# Antibody mutations at the strands and loops of a DUF4258 protein

A phenylalanine on one of the target's strands lies among several heavy-chain side chains of the starting antibody, with acidic residues as its neighbours. The target is a bacterial DUF4258 domain-containing protein, and the binder is an antibody Fv.

Target sequence: MSRDKKQGHEMGWTTVVWNDDPQDGNIEHVEQHGLTVEEVEHVLSDFDRMEVSRRSGLPIIFGFLPDGRRVAVVIEEFDDSTVYPVTAFEVRV

Starting binder: VH: QVQLVQSGAEVKKPGASVKVSCKAFGYTFTFYFIHWVRQAPGQGLEWVGWIFPYNGLTNYAQKFQGRVTMTRDTSISTAYMELSRLRSDDTAVYYCARSKPGIGGLDIWGQGTMVTVSS VL: DIQMTQSPSSVSASVGDRVTIACRASESIYVSLNWYQQRPGKAPQLLIYAASTLQSGVPSRFSGSGSGTDFTLTINSLQPEDFATYYCQQTFKLPWTFGGGTKLEIK

Predicted starting complex, target first:
Amino acid sequence: MSRDKKQGHEMGWTTVVWNDDPQDGNIEHVEQHGLTVEEVEHVLSDFDRMEVSRRSGLPIIFGFLPDGRRVAVVIEEFDDSTVYPVTAFEVRV
Amino acid sequence: QVQLVQSGAEVKKPGASVKVSCKAFGYTFTFYFIHWVRQAPGQGLEWVGWIFPYNGLTNYAQKFQGRVTMTRDTSISTAYMELSRLRSDDTAVYYCARSKPGIGGLDIWGQGTMVTVSS
Amino acid sequence: DIQMTQSPSSVSASVGDRVTIACRASESIYVSLNWYQQRPGKAPQLLIYAASTLQSGVPSRFSGSGSGTDFTLTINSLQPEDFATYYCQQTFKLPWTFGGGTKLEIK
């Protein structure tokens, strides 16, 4: 993935899927790591690095929150415009 | 307790369409993908596509694009697969199966629906 | 599409034996690999997901390993109920694809 394109390089995601099921949902999963839906969506719209997880094979994106925290978000792309945040967590800079 | 129950066997002529149903029990239907996987007699498994019942988003294997339609009715926790312009090589058992978004597999399967296409 | 190749296509073994089944992907799928067991006349059942994670309720005699392109399902100390067909499946890219299956028969 190139980081040089302006957000036209936002990957085209217009829909983020959130599941509020307390056992199987991704809202509970990210909140357990101290992050909110809004913070995860910020990273999805403004990230500077994307890799493929060696453990899962899923994409991982990295970005900064406005408060300076660096956050990783593991995602599943349902299609070209729809993304599901699988989990998110703070990482060291 | 968690289960998927499919509609009964169908016999169709070439050129017809078939619609198979898959009713979910014991879990929140809208939060899991429903996949359709078919198996021709004596053959392996072939992925047809999925639907995400929360928003109705679908993805179909290219070989079925234009002939398959996957829908759902969330009020009765039921997914459907319709396959049109049937031909004899569409004869197979059609399974529905669920998966959680993210990593994981098809952890609950329906019992399968035999669709036979013959003239 | 990512092609999944299983080997062998069939194997005969005795109760108590250790069996390994191989699955190879046509390109790296990292660990996005599942294993299923299918008994005659029944729907498949998930055994292993993410290459090596055992599904809840699956006996510990089943194990999976590998990453990238080469994966193995191992069944230690075969039981009578283990005689079935086994499928691998990749979930790295759509369309999801299955291996051709390995039939495990009682000797």

Every structure and change in binding described here is computed, with nothing measured in the lab. Binder residues are marked HC (heavy chain) or LC (light chain) and numbered sequentially along each chain. Each design is compared with the baseline, the best design so far.

## The heavy-chain loops and their light-chain neighbours

Q: HC L57, in CDR-H2, rests against target F78 and D79. Does mutating L to Q at this position reduce the binder's affinity?

A: No, predicted affinity seems steady, and the baseline stays. The glutamine only grazes target F78. Other contacts shift, including a new salt bridge from HC R98 to target D24, which may offset the lost packing.

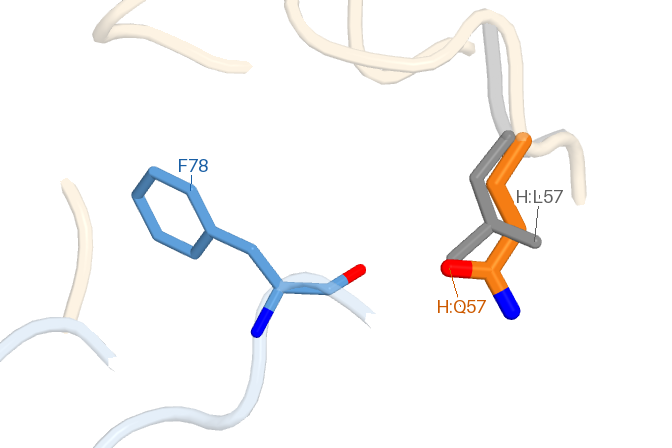
L to Q at HC position 57 beside target F78, with the old binder laid onto the new pose, the old side chain gray, the new one orange and the target residue blue. Each close-up shows one of several predicted models, with close polar atoms joined by dashes; the text follows the consensus of the predictions, so the two can differ.

Q: HC P101, in CDR-H3, packs against target F78 and Y84, while LC L94, in CDR-L3, has no consistent contact. Would P to E at HC position 101, with L to V at LC position 94, make binding worse or better?

A: Much worse, in the prediction, and the binder cannot be placed reliably. A carboxylate probably suits this aromatic patch poorly, but the two mutations cannot be separated here.

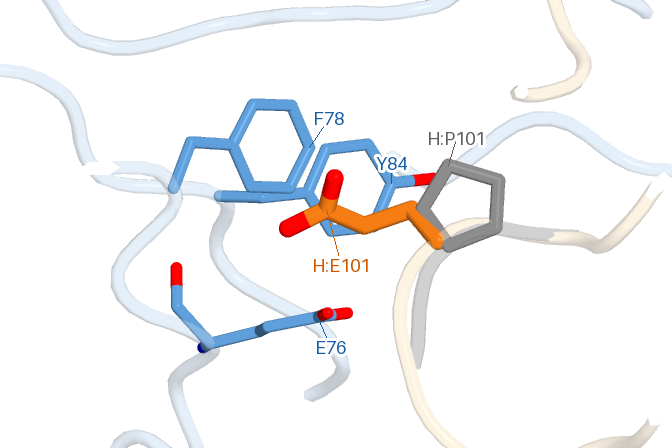
P to E at HC position 101, laid onto the earlier pose, with target E76, F78 and Y84.

Q: HC T28, in CDR-H1, just brushes target D21. What consequence does T to H at this position have for binding?

A: Essentially none is predicted, so threonine stays. Histidine brushes target D21 just as lightly, suggesting that this position is peripheral.

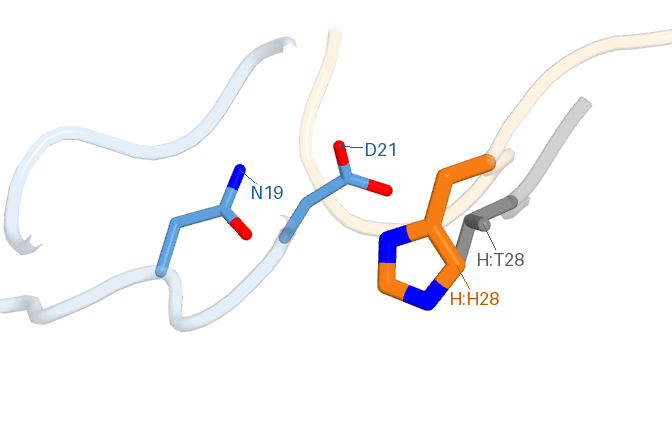
T to H at HC position 28, with target N19 and D21.

Q: LC S32, in CDR-L1, hydrogen-bonds to the backbone of target S56. Does S to L at this position make the association less stable?

A: Yes, the modelled association becomes far less stable, with no dependable pose. Leucine's side chain cannot form a hydrogen bond, and its branched, nonpolar end may sit badly against the loop's backbone.

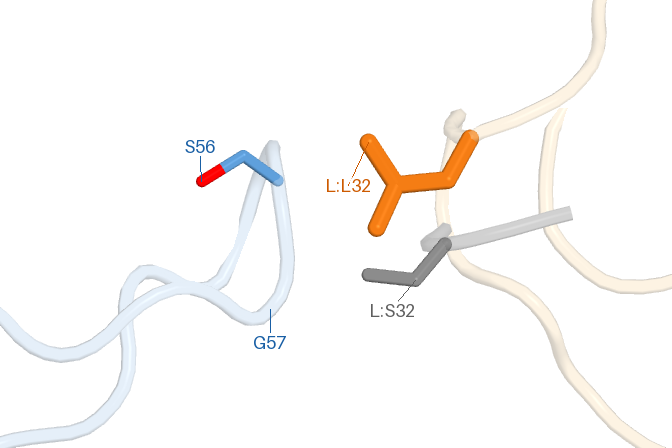
S to L at LC position 32, with target S56 and G57.

Q: HC P101 lies against target F78 and Y84. Does P to D at position 101, on its own, reduce affinity?

A: Yes, predicted affinity falls sharply, and the binding geometry becomes uncertain. Aspartate removes the proline ring and would bring negative charge near target E76. Either could hurt.

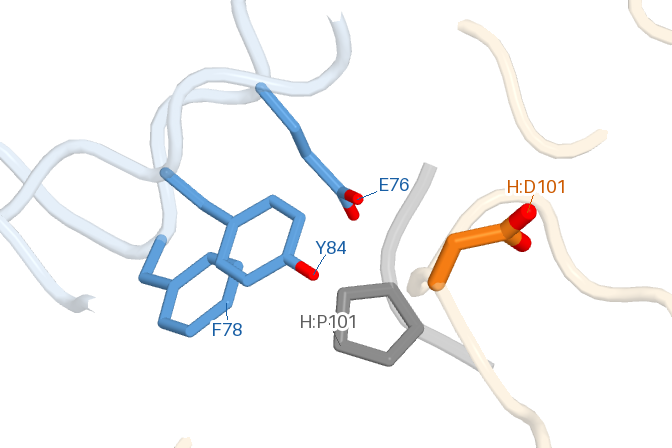
P to D at HC position 101, laid onto the earlier pose, with target E76, F78 and Y84.

## CDR-H2 and CDR-H3

Q: HC Y54, in CDR-H2, makes no lasting contact with the target. Hypothetically, would Y to M at position 54 make this a worse binder or a better one?

A: Better, by prediction, and this design becomes the baseline. Methionine packs against target N19. Its slim, flexible side chain can probably settle onto a surface that the rigid tyrosine ring does not fit.

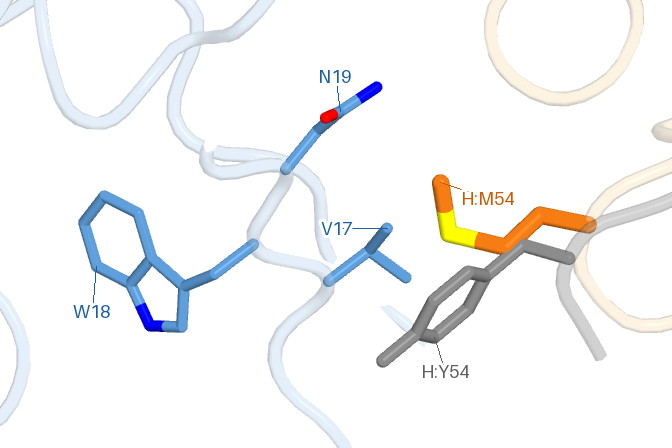
Y to M at HC position 54, with target V17, W18 and N19.

Q: With HC M54 in place, HC L57 still contacts target F78 and D79. What consequence does L to Q at position 57 have now?

A: Predicted binding becomes much weaker, and no trustworthy pose emerges, so leucine stays. Losing nonpolar packing is a plausible cost, but the contacts do not explain why the starting binder tolerates the same mutation. A neutral result need not transfer between backgrounds.

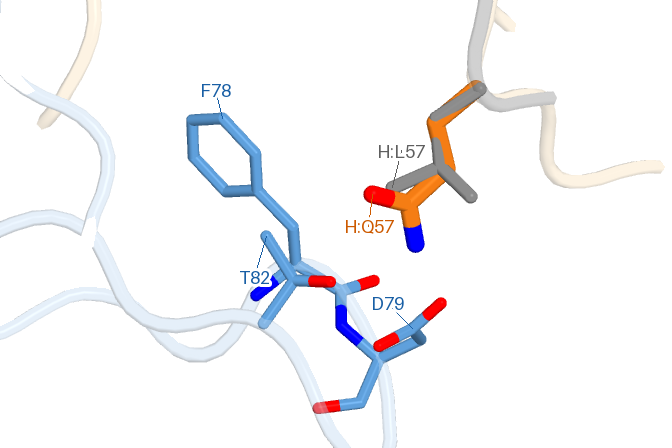
L to Q at HC position 57, laid onto the earlier pose, with target F78, D79 and T82.

Q: The ring of HC P101 meets target F78 and Y84. Does P to L at position 101 make the association less stable?

A: Yes, it is computed to be far less stable, and the binder's placement is unresolved. Leucine is nonpolar, so charge cannot be the whole problem here. Proline's compact shape, or its restraint on the loop backbone, probably matters.

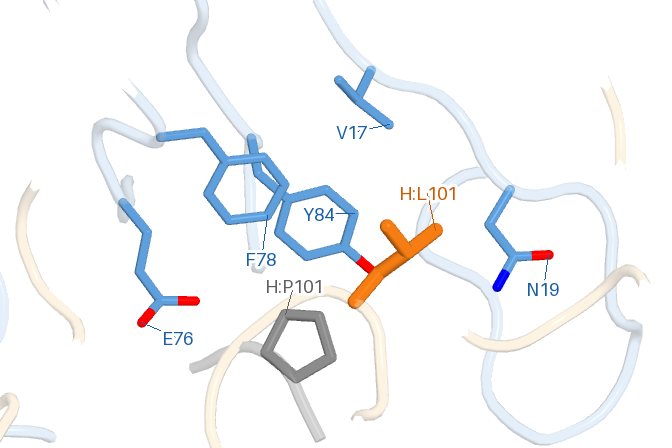
P to L at HC position 101, with target V17, N19, E76, F78 and Y84.

## Along the target's strands

Q: LC L94 has no regular partner on the target. Does L to R at position 94 reduce affinity?

A: No, predicted affinity increases greatly, and LC R94 joins HC M54 in the baseline. Arginine hydrogen-bonds to the backbone of target E77 and F78. The likely gain comes from reaching a strand that leucine leaves unengaged.

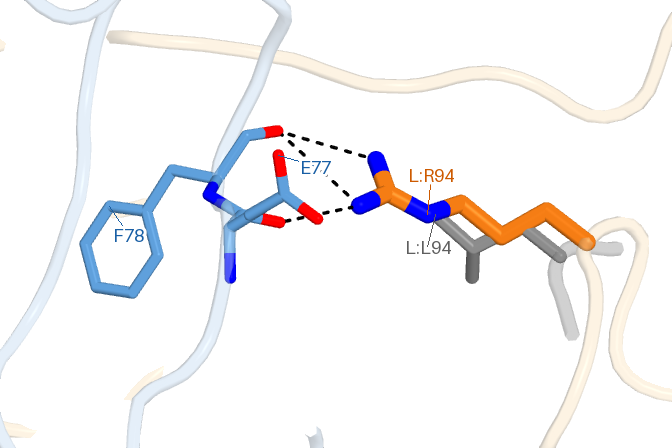
L to R at LC position 94, with target E77 and F78.

Q: In this baseline, HC M54 lightly touches target V17 and W18. Would M to W at position 54 make binding worse or better?

A: Far worse, as modelled, so methionine stays. Tryptophan only skims target V17. HC F33 loses its packing against target E76, and LC R94 its hydrogen bond to target E77. Although contacts appear elsewhere, the bulky ring may nudge the binder away from that strand.

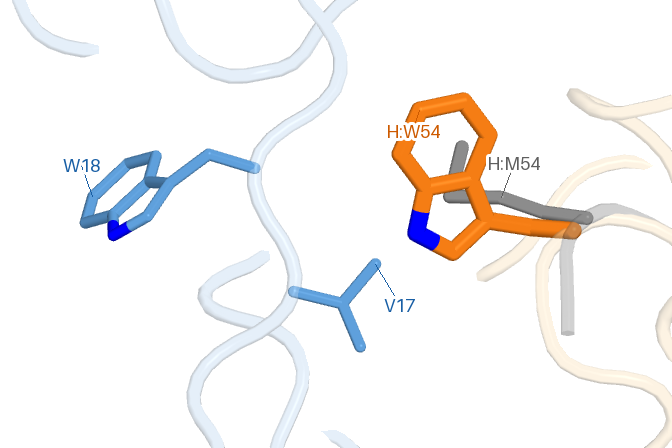
M to W at HC position 54, with target V17 and W18.

Q: HC P101 sits on target F78 and Y84, and LC V31 on target S56. What follows for binding from P to V at HC position 101 together with V to I at LC position 31?

A: Binding is predicted to become much weaker, with no pose reliable enough to interpret. The earlier proline replacements make HC V101 the likelier cause, though LC I31 is not tested alone.

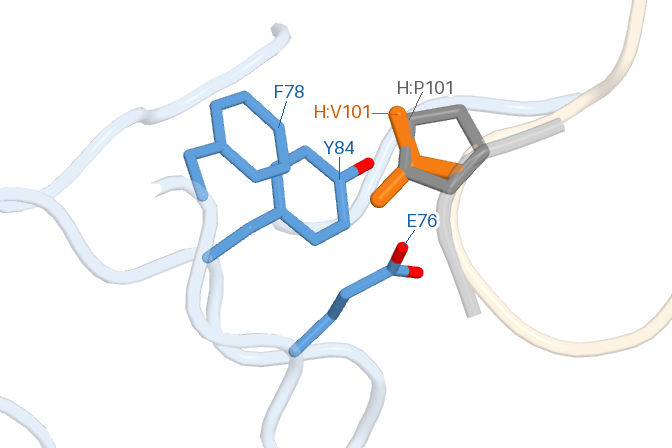
P to V at HC position 101, with target E76, F78 and Y84.

Q: HC M54 grazes target V17 and W18, and its neighbour HC N55 has no persistent contact. Do M to Q at position 54 and N to I at position 55 make the association less stable?

A: No, the predicted association becomes more stable, and both mutations enter the baseline. HC Q54 hydrogen-bonds to the backbone of target W18, HC I55 brushes target V17 and T82, and HC K100 regains a salt bridge with target D24. Glutamine adds a polar tip to a methionine-like shape, which may help, but the credit belongs to the pair.

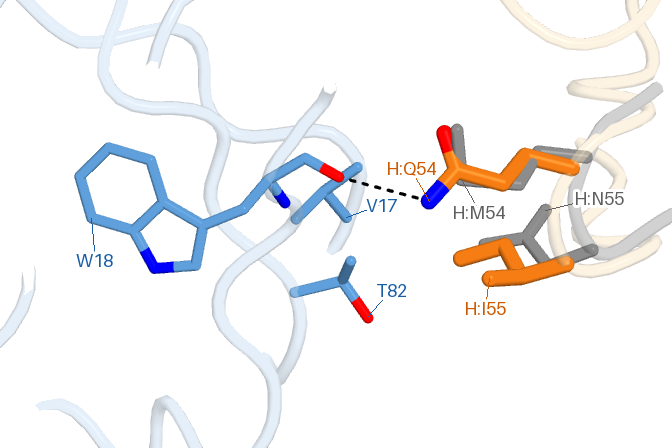
M to Q at HC position 54 and N to I at HC position 55, with target V17, W18 and T82.

## CDR-L1 and the aromatic patch

Q: LC S32 now makes only glancing contact with target S56 and G57. Does S to R at position 32 reduce affinity?

A: No, computed affinity seems steady, and serine is kept. Arginine lies against target G57 and L58, and LC Y30 also picks up target G57. Size alone therefore seems not to explain the leucine result. A flexible, polar side chain may be easier to accommodate, although the baseline also differs.

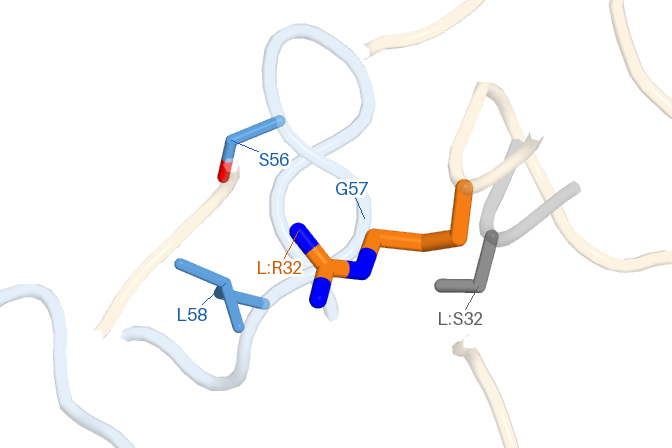
S to R at LC position 32, with target S56, G57 and L58.

Q: HC P101 continues to pack against target F78 and Y84. Hypothetically, would P to G at position 101 make binding worse or better?

A: Much worse, according to the prediction. Glycine gives up the aromatic contacts and scarcely reaches target E76, which HC F33 also stops packing against. Removing the ring probably leaves a gap and loosens the loop.

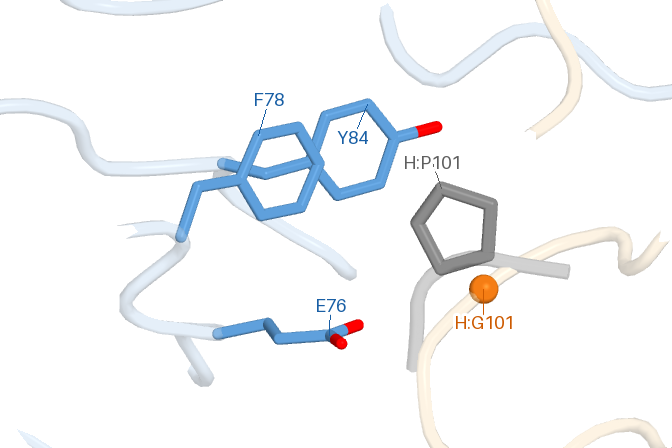
P to G at HC position 101, with target E76, F78 and Y84.

Q: HC F52 rests on target V17 and F78, while LC R94 hydrogen-bonds to the backbone of target E77 and F78. What consequence do F to Y at HC position 52 and R to F at LC position 94 have together?

A: Predicted binding is about unchanged, and neither is carried forward. HC Y52 keeps the same packing, while LC F94 touches target E77 and F78 only lightly. The contacts do not explain why losing the hydrogen bonds costs so little. Phenylalanine may cover enough of the strand, or tyrosine may compensate.

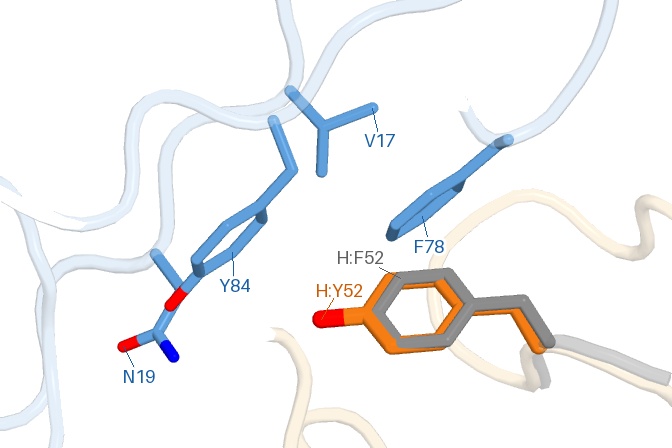
F to Y at HC position 52, with target V17, N19, F78 and Y84.

Q: Starting again from HC F52 against target V17 and F78, does F to Y at position 52 alone make the association less stable?

A: No, modelled stability is about the same, and the baseline stays. The ring keeps its partners, and the hydroxyl seems to add little. This argues against compensation by tyrosine in the previous design and suggests that LC F94 is itself tolerated.

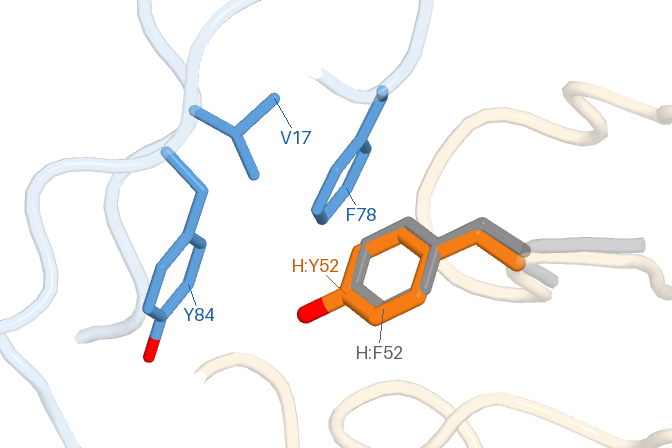
F to Y at HC position 52, with target V17, F78 and Y84.

Q: HC K100 packs against target D24 and forms a salt bridge with it, while HC P101 meets target F78 and Y84. Do K to L at position 100 and P to N at position 101 reduce affinity?

A: Yes, predicted affinity drops steeply. HC L100 still touches target D24 but cannot pair with its charge, and HC N101 keeps only target Y84. HC W50 loses target F78, and HC Q54 its hydrogen bond. New contacts at the edges apparently cannot make up for these losses, and either mutation could be responsible.

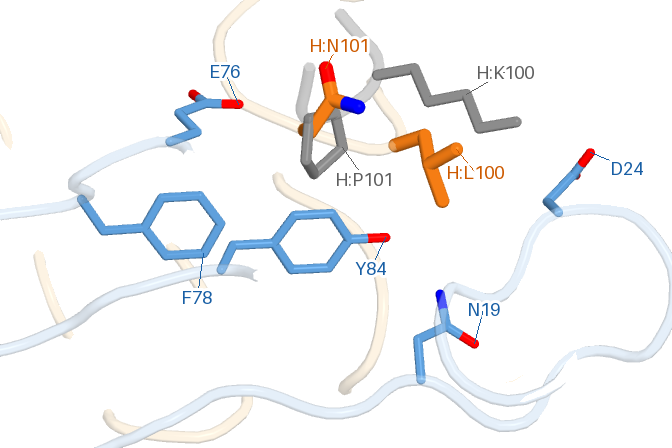
K to L at HC position 100 and P to N at HC position 101, with target N19, D24, E76, F78 and Y84.

## The whole interface

The best design carries Y to Q at HC position 54, N to I at HC position 55 and L to R at LC position 94. It is predicted to bind far better than the starting binder, and its interface is modelled with confidence.

Final binder: VH: QVQLVQSGAEVKKPGASVKVSCKAFGYTFTFYFIHWVRQAPGQGLEWVGWIFPQIGLTNYAQKFQGRVTMTRDTSISTAYMELSRLRSDDTAVYYCARSKPGIGGLDIWGQGTMVTVSS VL: DIQMTQSPSSVSASVGDRVTIACRASESIYVSLNWYQQRPGKAPQLLIYAASTLQSGVPSRFSGSGSGTDFTLTINSLQPEDFATYYCQQTFKRPWTFGGGTKLEIK

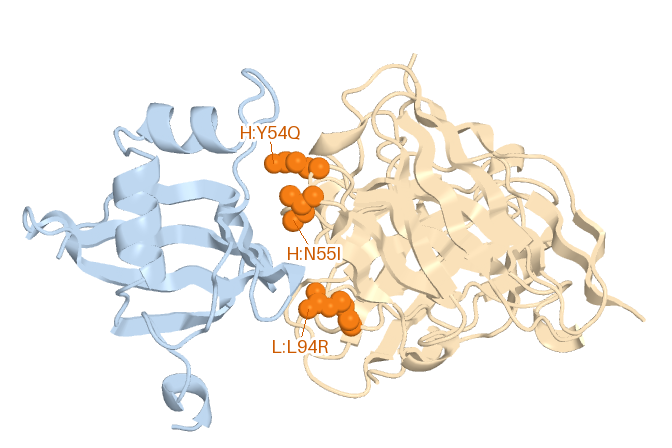
The final complex, with the target pale blue, the binder pale orange and the side chains that differ from the start as orange spheres.

The predictions favor a nonpolar enclosure for target F78, built from HC F33, W50, F52, L57 and P101. Keep proline at HC position 101, since every design replacing it fares far worse. HC position 52 accepts phenylalanine or tyrosine, and leucine is safer than glutamine at HC position 57.

Around that centre, the favored design makes polar contacts: HC Y32 and K100 with target D24, and the backbone of HC G102 with target E76. HC position 54 does best with a slim, flexible side chain, especially glutamine paired with HC I55. LC position 94 benefits from reaching target E77 and F78, as arginine does, with phenylalanine apparently an alternative.

The predictions argue against bulky aromatics at HC position 54 and against leucine at LC position 32, where serine or arginine serves.